Antibody Fv variants against the SUMO ligase pli1

Our target is pli1, an E3 SUMO-protein ligase from the fission yeast Schizosaccharomyces pombe. The site we are looking at is a short helical stretch and the loop leading into it, together with a neighbouring proline-rich loop and a little strand surface.

Here is the target sequence: YSRPFAPVVHSRIRFRKSPFYDILEQFNAPFVVPACVGTRNTISFSFHVTPPALSKLLNDPKQYRVYLFSTPSETIGFGNCLMEFPTPQMELRINNQVAHANYRRLKGKPGTTNPADITDLVSKYAGPPGNNVVIYYMNSTKSYSVVVCFVKVY

And here is the starting binder, an antibody Fv: VH: EVQLVESGGGLVQPGGSLRLSCAASGFTFHRYYIQWVRQAPGKGLEWVAYITPFTGYTRYADSVKGRFTISADTSKNTAYLQMNSLRAEDTAVYYCARWSYNAFDIWGQGTLVTVSS VL: DIQMTQSPSSLSASVGDRVTITCRASQDINNYVAWYQQKPGKAPKLLIYRASSLQSGVPSRFSGSRSGTDFTLTISSLQPEDFATYYCQQYDDFPYTFGQGTKVEIK

Structure prediction before any mutation:
Amino acid sequence: YSRPFAPVVHSRIRFRKSPFYDILEQFNAPFVVPACVGTRNTISFSFHVTPPALSKLLNDPKQYRVYLFSTPSETIGFGNCLMEFPTPQMELRINNQVAHANYRRLKGKPGTTNPADITDLVSKYAGPPGNNVVIYYMNSTKSYSVVVCFVKVY
Amino acid sequence: EVQLVESGGGLVQPGGSLRLSCAASGFTFHRYYIQWVRQAPGKGLEWVAYITPFTGYTRYADSVKGRFTISADTSKNTAYLQMNSLRAEDTAVYYCARWSYNAFDIWGQGTLVTVSS
Amino acid sequence: DIQMTQSPSSLSASVGDRVTITCRASQDINNYVAWYQQKPGKAPKLLIYRASSLQSGVPSRFSGSRSGTDFTLTISSLQPEDFATYYCQQYDDFPYTFGQGTKVEIK
């Protein structure tokens, strides 16, 4: 009850389980990417990697990764959220470097998009300014909630 | 010459407050996690809290959450532990330690906090 | 929370003895274990990290190993300066937790 991000405020997004990874930790409160039709928008936020996660990233990078997830904001209260990027017309930068991800859905079906693996762009130190995420996008008809998560891959 | 030096311990009554300091030298302060670990007399080690000195992210053990606040001043290379609503079970030597991404590799000498009527 | 169950709580040994201390983790923690030595009135000193990696400046008679969730600190030939209390610590997840300690005493 008295914790930050009380249960009524859904500070953690519950994505549908995957056979390819387990989500171990969410680094940021869900960050809203507003709808944007016919215009361009730029939005940014920061996150830090916790000490246990950083140890694993440094020592076992084949097993432990940092993924960026996105899902329609309207769905985050219900669980089993599906991975979906706001629009194929976007660019993701982590610490000023372009992340390479496939933003498309297969046949337009929800849940057919992989999260972005941003591990190699994440700072391997606790130091400033943390990790900065910048999203350039256009033609998103919905608001999306974005989180960066620590994952174990299989 | 990497060092951490704690200060601010002492005798305090239950319900009282103390502020501990952890002064760092000989390394790039903001590149490391500074953490507090305590040890009650004759007992083992208990992790208390961590802070990222530049960004200010914090986490606390459940036993101190809501009563203790960790902070840092990067211009002074110093971390602080503000301890409020102290209880007898908080009596311990308090160590600050540098997390080297694999272990606590540098420890201060410790400062004793005694909570007693 | 991840519990680290350390045994024995104390032992008596002679100089030259082989000493073995164990910790069992309550869940899989991979290799994320450190071992510390603490002498009376002093801060802990790091010996081993990642279950088996020797910290710089630590004598080679100290070693660490893992079998599943069981972790072992071994002193191959005990020296007078090795009489101390030893702690294991997991750093797989918060809160970081320590074993209760093993006091190694002179016989």
């Amino acid at each position: 009850y008295s914790r930050p991000f009380a249960p009524v405020v859904h500070s953690r997004i519950r994505f549908r389980k995957s056979p390819f990874y387990d989500i171990l930790e969410q680094f940021n409160a869900p960050f809203v990417v507003p709808a944007c039709v016919g215009t361009r928008n730029t939005i940014s936020f920061s996150f830090h990697v916790t000490p246990p996660a950083l140890s694993k990233l440094l020592n076992d990078p084949k097993q432990y990764r940092v993924y960026l997830f996105s899902t329609p904001s309207e769905t985050i209260g219900f669980g089993n959220c599906l991975m979906e990027f706001p629009t194929p017309q976007m660019e993701l930068r982590i610490n000023n470097q372009v992340a390479h991800a496939n933003y498309r859905r297969l046949k337009g079906k929800p849940g057919t998009t992989n999260p972005a693996d941003i591990t190699d762009l994440v700072s391997k130190y606790a130091g400033p300014p943390g990790n900065n995420v910048v999203i350039y996008y256009m033609n998103s008809t919905k608001s999306y909630s974005v989180v960066v998560c620590f994952v174990k891959v299989y | 010459e990497v060092q951490l030096v704690e200060s601010g311990g002492g005798l305090v009554q239950p319900g009282g407050s103390l502020r501990l300091s952890c002064a760092a030298s000989g390394f790039t302060f903001h590149r490391y996690y500074i953490q507090w670990v305590r040890q009650a007399p004759g007992k083992g080690l208990e992790w208390v809290a961590y802070i990222t000195p530049f960004t200010g992210y914090t986490r606390y053990a459940d036993s101190v959450k809501g009563r203790f606040t960790i902070s840092a001043d990067t211009s002074k290379n110093t971390a602080y532990l503000q301890m409020n609503s102290l209880r007898a079970e908080d009596t311990a030597v308090y160590y600050c330690a540098r997390w080297s991404y694999n272990a606590f590799d540098i420890w201060g000498q410790g400062t004793l906090v005694t909570v007693s009527s | 929370d991840i519990q680290m169950t350390q045994s024995p709580s104390s032992l008596s040994a002679s100089v030259g003895d082989r000493v073995t201390i164990t910790c069992r983790a309550s869940q899989d923690i991979n290799n994320y274990v450190a071992w510390y030595q603490q002498k009376p009135g002093k801060a802990p000193k790091l010996l081993i990290y990642r279950a088996s990696s020797l910290q710089s400046g630590v004598p080679s008679r100290f070693s660490g190993s893992r079998s599943g969730t069981d972790f072992t600190l071994t002193i191959s030939s005990l020296q007078p300066e090795d009489f101390a209390t030893y702690y294991c610590q997991q750093y797989d997840d918060f809160p970081y937790t320590f074993g209760q300690g093993t006091k190694v005493e002179i016989k």

Residues are numbered sequentially along each chain, not by an antibody scheme, and binder residues carry the label VH or VL. On the target, the helical stretch runs from Pro51 to Asn59, with His48 just before it and Asp60 just after. The neighbouring loop spans Tyr125 to Gly130, and Glu25 and Tyr64 lie on strands.

Every structure and binding outcome here comes from computational prediction, and none is measured. Each trial changes the best design so far, which we call the parent.

We begin with three substitutions together: VH R31D and Q35H in CDR-H1, and VH F54Y in CDR-H2. The starting design cannot be placed reliably on the target, so we have no contacts for the old residues. As for this trio, the binder is predicted to hold the target far more tightly, and it becomes the parent. VH Tyr54 lies against target Pro128 and Pro129, VH Asp31 grazes target Ala126, Gly127 and Pro128, and VH His35 makes no lasting contact. Aromatic rings generally sit well on prolines, but with three changes at once we cannot credit any one of them.

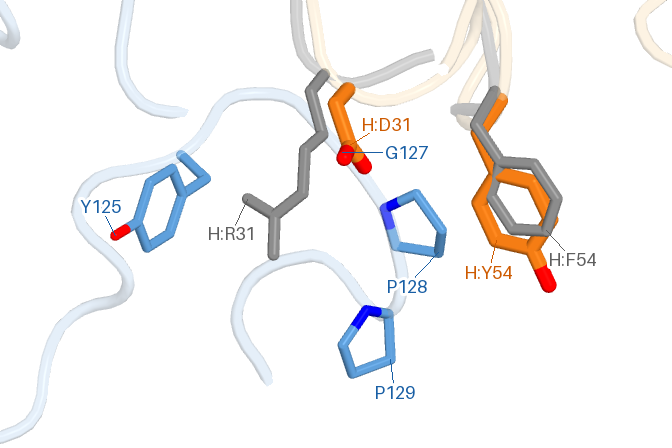
VH F54Y and R31D are shown with old side chains in gray, new ones in orange, and target Tyr125, Gly127, Pro128 and Pro129 in blue. Here and below, any dashes link polar atoms that lie close in one sampled model; some don't hold up in repeat predictions, and the text doesn't count them.

In CDR-H3, VH W99L replaces a tryptophan that only brushes target Pro51 and Ser55. Consider this substitution, which tends to worsen predicted binding, so we keep the parent. The leucine rests on target Pro52, and the Fv adopts a different pose. Since the tryptophan touches so little, its role may be to support the loop in a way that a branched leucine cannot.

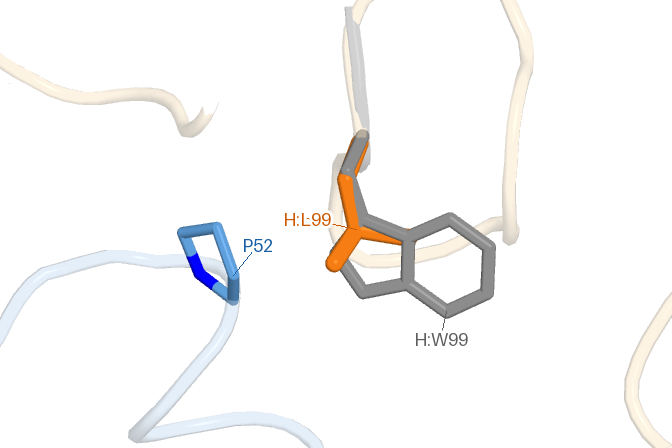
VH W99L is shown with target Pro52, the parent laid onto the variant's pose.

Now take VH Y33H in CDR-H1. This tyrosine hydrogen bonds to the backbone of target Val49 and nestles against target Pro51, Leu54 and Ala126. The Y33H variant shows greatly reduced binding in the prediction and is set aside. It has no dependable pose from which to read new contacts. Histidine is shorter and more polar, and probably cannot both reach that backbone and fill the nonpolar space between helix and loop.

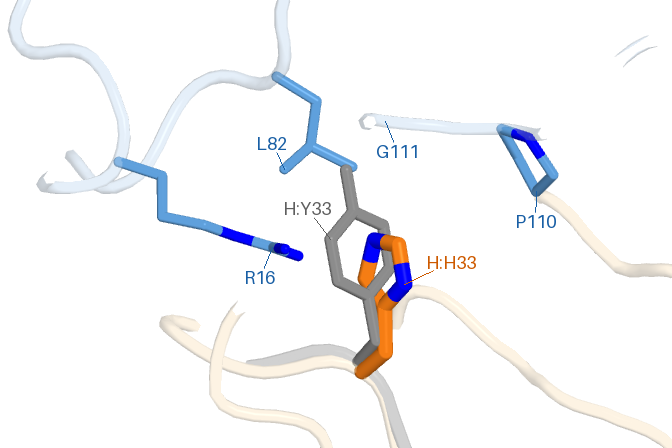
VH Y33H is shown with target Arg16, Leu82, Pro110 and Gly111, the parent laid onto the variant's pose.

The next trial pairs VH H35Q with VH Y50F in CDR-H2. The histidine has no regular partner on the target, while the tyrosine hydrogen bonds to target His48 and leans on target Pro51. This variant is expected to bind far less avidly than the parent, and we take neither change. Again the binder cannot be placed with confidence. Losing the hydroxyl that bonds to target His48 is a plausible cause, though the trial does not separate the two substitutions.

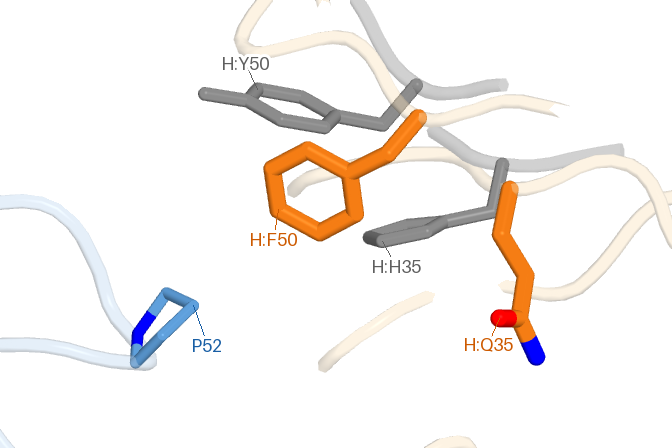
VH Y50F and H35Q are shown with target Pro52, the parent laid onto the variant's pose.

Then we have VH H35Q with VH Y54F and, in CDR-L3, VL D93Q. In the parent, VH His35 has no steady contact, VH Tyr54 covers target Pro128 and Pro129, and VL Asp93 just reaches target Pro52. As for this combination, it is predicted to bind much like the parent, which we retain. The pose differs, however: VH Phe54 meets target His48, VL Gln93 meets target Leu24, and VH Gln35 has no consistent partner. So glutamine at VH 35 can be tolerated, at least in this company, which points tentatively to VH Y50F as the trouble in the previous trial.

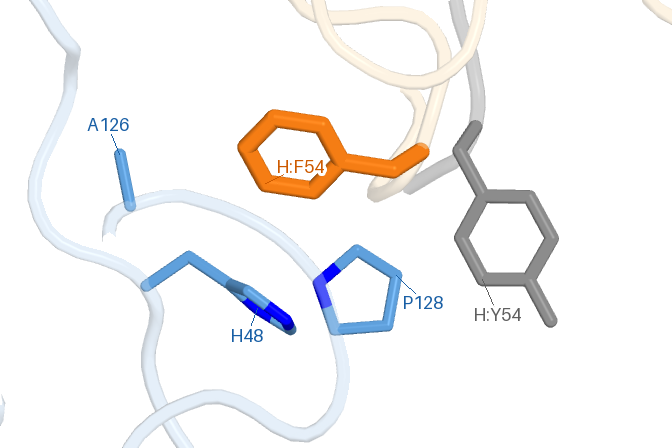
VH Y54F is shown with target His48, Ala126 and Pro128, the parent laid onto the variant's pose.

VH W99M returns us to the tryptophan that skims target Pro51 and Ser55. Consider methionine here, which tends to leave computed binding alone, so the parent stands. The new side chain lightly touches target Pro52, again in a changed pose. An aromatic ring seems dispensable at this position, and flexible methionine may fit the space better than leucine does.

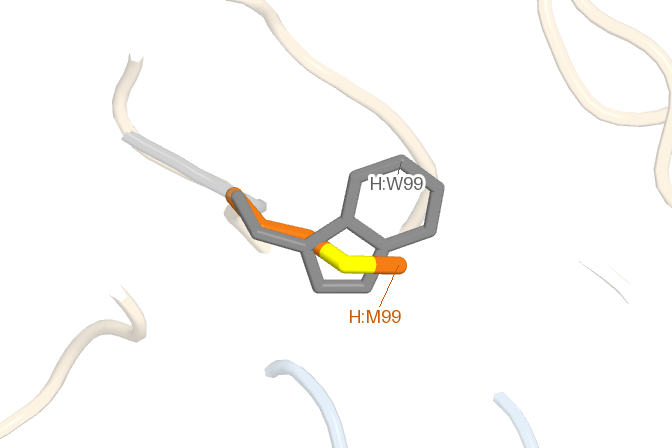
VH W99M is shown with the parent laid onto the variant's pose and no target residue close enough to draw.

Over in CDR-L3, VL F94L replaces a phenylalanine that sits on target Pro51 and Pro52. The F94L variant shows greatly improved binding in the prediction, and we carry it forward as the parent. The leucine keeps only the contact with target Pro52, but elsewhere VH Thr52 gains contact with target Ala126, and VH Arg59 forms a salt bridge with target Glu25. A reasonable inference is that the smaller hydrophobic side chain lets the VH side settle more favorably against the target.

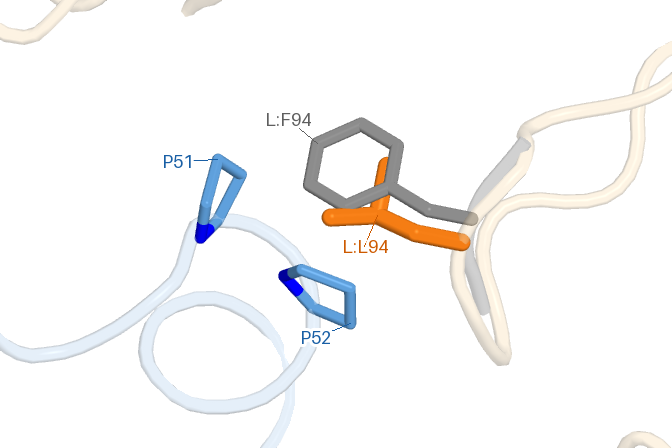
VL F94L is shown with target Pro51 and Pro52.

Back in CDR-H1, VH H30N changes a histidine that rests against target Pro128. The H30N variant is expected to bind about as well as the parent and is not adopted. The asparagine makes only glancing contact with target Ala126, Gly127 and Pro128, which suggests that the histidine's closer packing contributes little.

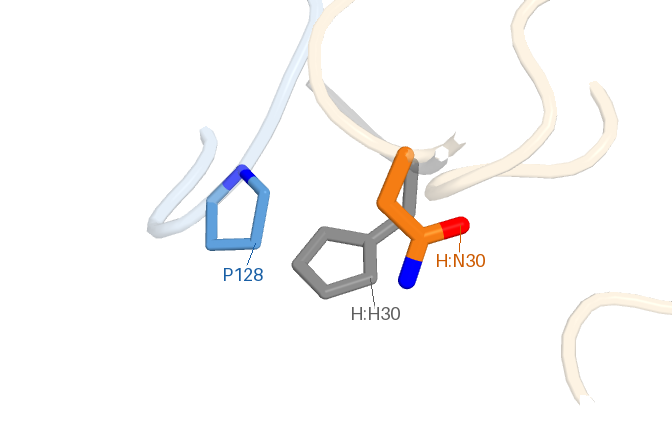
VH H30N is shown with target Pro128.

Next comes VH Y50K, at the CDR-H2 tyrosine that, in this parent, lies against target Pro51. As for lysine here, the binder is predicted to hold the target far more loosely, and the tyrosine stays. No trustworthy pose emerges. A flexible, charged chain is probably a poor substitute for a flat ring on proline. Notice that both variants lacking this tyrosine fare badly.

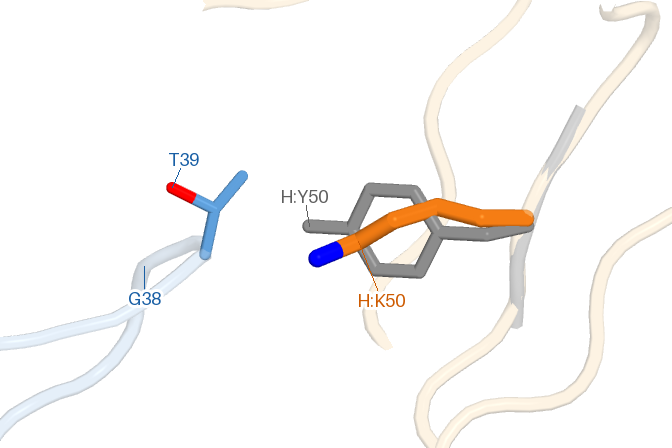
VH Y50K is shown with target Gly38 and Thr39, the parent laid onto the variant's pose.

In CDR-L1, VL Y32R replaces a tyrosine that lies along target Lys56 and hydrogen bonds to target Asp60. Consider this exchange, which tends to leave modelled binding where it is, so we keep the parent. The arginine forms a salt bridge with target Asp60 and still contacts target Lys56, bringing two positive charges close. Elsewhere, VH gains contacts with target Gly127, His48 and Pro4, while VL Arg50 loses its hydrogen bond to target Asn59 and VL Tyr91 leaves target Ser55. The gains and costs may simply cancel.

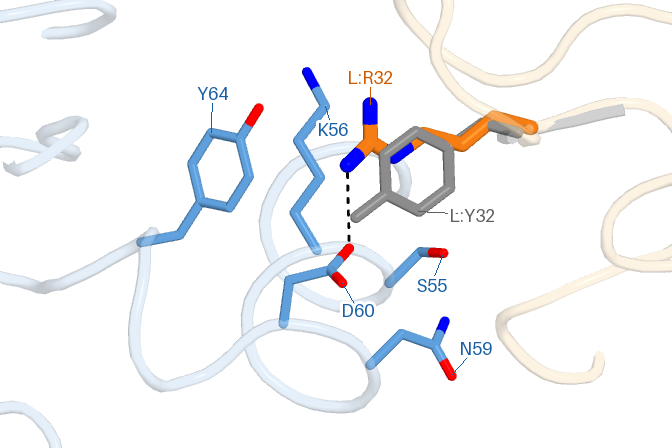
VL Y32R is shown with target Ser55, Lys56, Asn59, Asp60 and Tyr64.

With VH H35V, we change a histidine that now just grazes target Pro51. The H35V variant shows reduced binding in the prediction and is dropped. Valine has no steady target contact. Around it, VH Tyr33 and Tyr50 pick up target His48, VH Tyr57 picks up target Phe47, and VH Thr52 loses target Ala126. These shifts do not clearly explain the decline. Perhaps a longer polar residue, such as histidine or glutamine, supports the neighbouring side chains better.

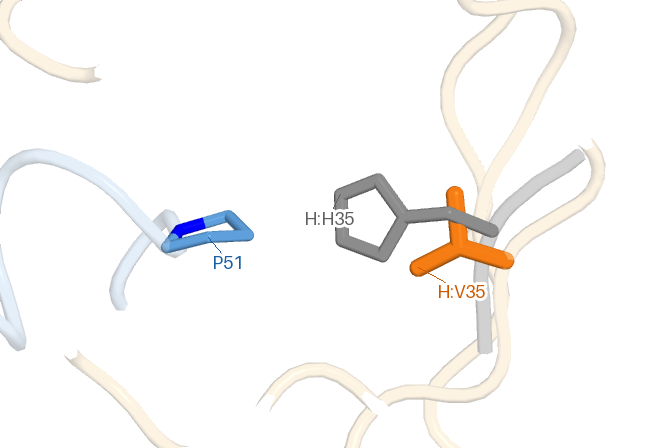
VH H35V is shown with target Pro51.

VH H30S revisits the histidine resting on target Pro128. The H30S variant is expected to bind slightly more avidly than the parent, and it takes the parent's place. Serine only skims target Ala126, Gly127 and Pro128, just as asparagine does, so the contacts do not account for this small gain.

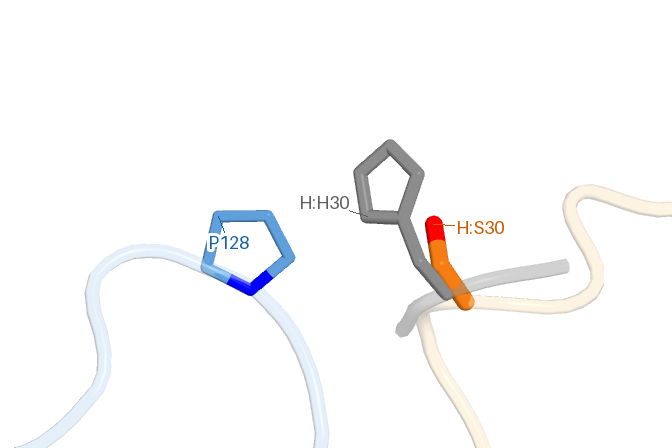
VH H30S is shown with target Pro128.

In CDR-L3, VL Y96F removes the hydroxyl from a tyrosine that presses on target Pro52. As for this substitution, the binder is predicted to hold the target more loosely, and we keep the tyrosine. The phenylalanine contacts both target Pro51 and Pro52, and the VH contacts rearrange. VH Asp31 gains a backbone hydrogen bond with target Gly127, and VH Thr55 engages target Phe5 and His48. Meanwhile target His48 loses its hydrogen bond with VH Tyr50 and its packing with VH Thr52, and VH Tyr54 leaves target Gly127. The hydroxyl may therefore matter indirectly, through how the Fv is seated.

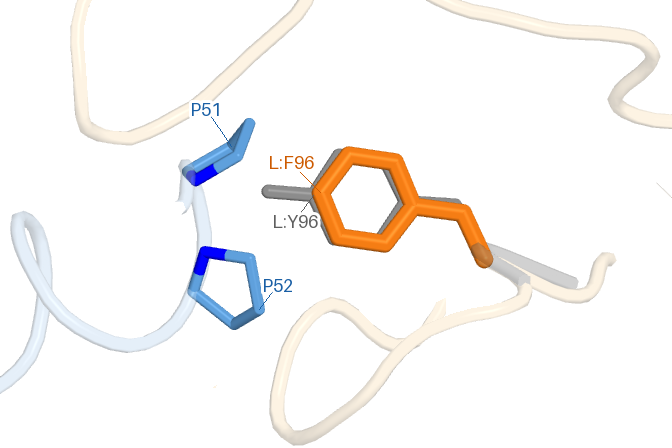
VL Y96F is shown with target Pro51 and Pro52.

VH S30Y puts a large ring in place of the serine that skims target Ala126, Gly127 and Pro128. Consider this change, which tends to leave predicted binding alone, so serine stays. The tyrosine lies on target Pro128, while VH Tyr33 gains contact with target His48 and VH Tyr101 loses target Leu54. As with histidine, a ring against this proline seems to bring no net benefit from VH 30.

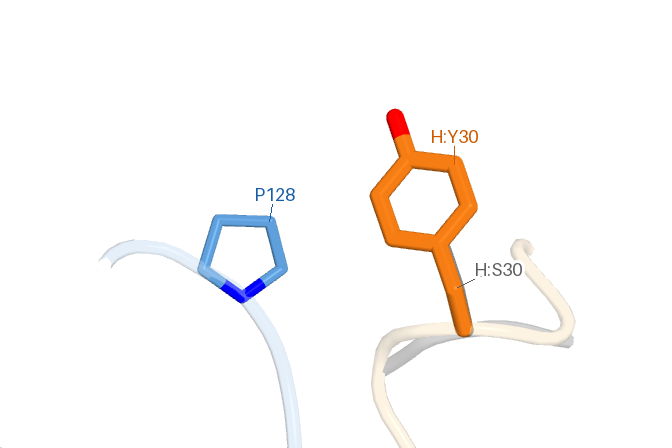
VH S30Y is shown with target Pro128.

The best design overall thus carries VH H30S, R31D, Q35H and F54Y, with VL F94L. It is predicted to bind far better than the start, with a confidently modelled interface.

Here is its sequence: VH: EVQLVESGGGLVQPGGSLRLSCAASGFTFSDYYIHWVRQAPGKGLEWVAYITPYTGYTRYADSVKGRFTISADTSKNTAYLQMNSLRAEDTAVYYCARWSYNAFDIWGQGTLVTVSS VL: DIQMTQSPSSLSASVGDRVTITCRASQDINNYVAWYQQKPGKAPKLLIYRASSLQSGVPSRFSGSRSGTDFTLTISSLQPEDFATYYCQQYDDLPYTFGQGTKVEIK

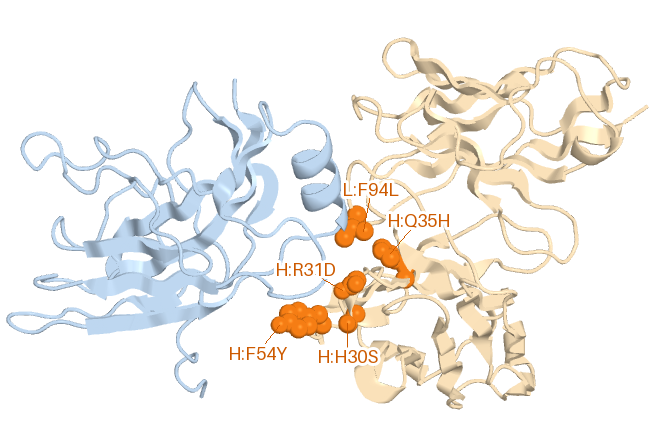
The whole final complex is shown with the target in pale blue, the binder in pale orange, and side chains that differ from the start as orange spheres.

So what does this target want from a binder? The predictions favor tyrosines around the start of its helix: VH Tyr33 bonding to the target's Val49 backbone, VH Tyr50 bonding to target His48, both resting on target Pro51, and VL Tyr96 on target Pro52. Beside them, at VL 94, they clearly favor leucine over the bulkier phenylalanine.

Farther along the helix, the modelled interface turns more polar. VH Tyr101 covers target Leu54 and Leu58, VH Asn102 and VL Arg50 hydrogen bond to target Asn59, and either tyrosine or arginine at VL 32 engages target Asp60. VL Asp92 pairs with target Lys56 and, elsewhere, VH Arg59 with target Glu25, while VH Tyr54 covers the proline-rich loop. Apart from VL 32, none of these positions is tested on its own.

The predictions allow variety at VH 30, with a slight lean toward serine, and accept tryptophan or methionine at VH 99. They disfavor leucine at VH 99, valine at VH 35, and every replacement tried for the three central tyrosines, even one that removes only a hydroxyl.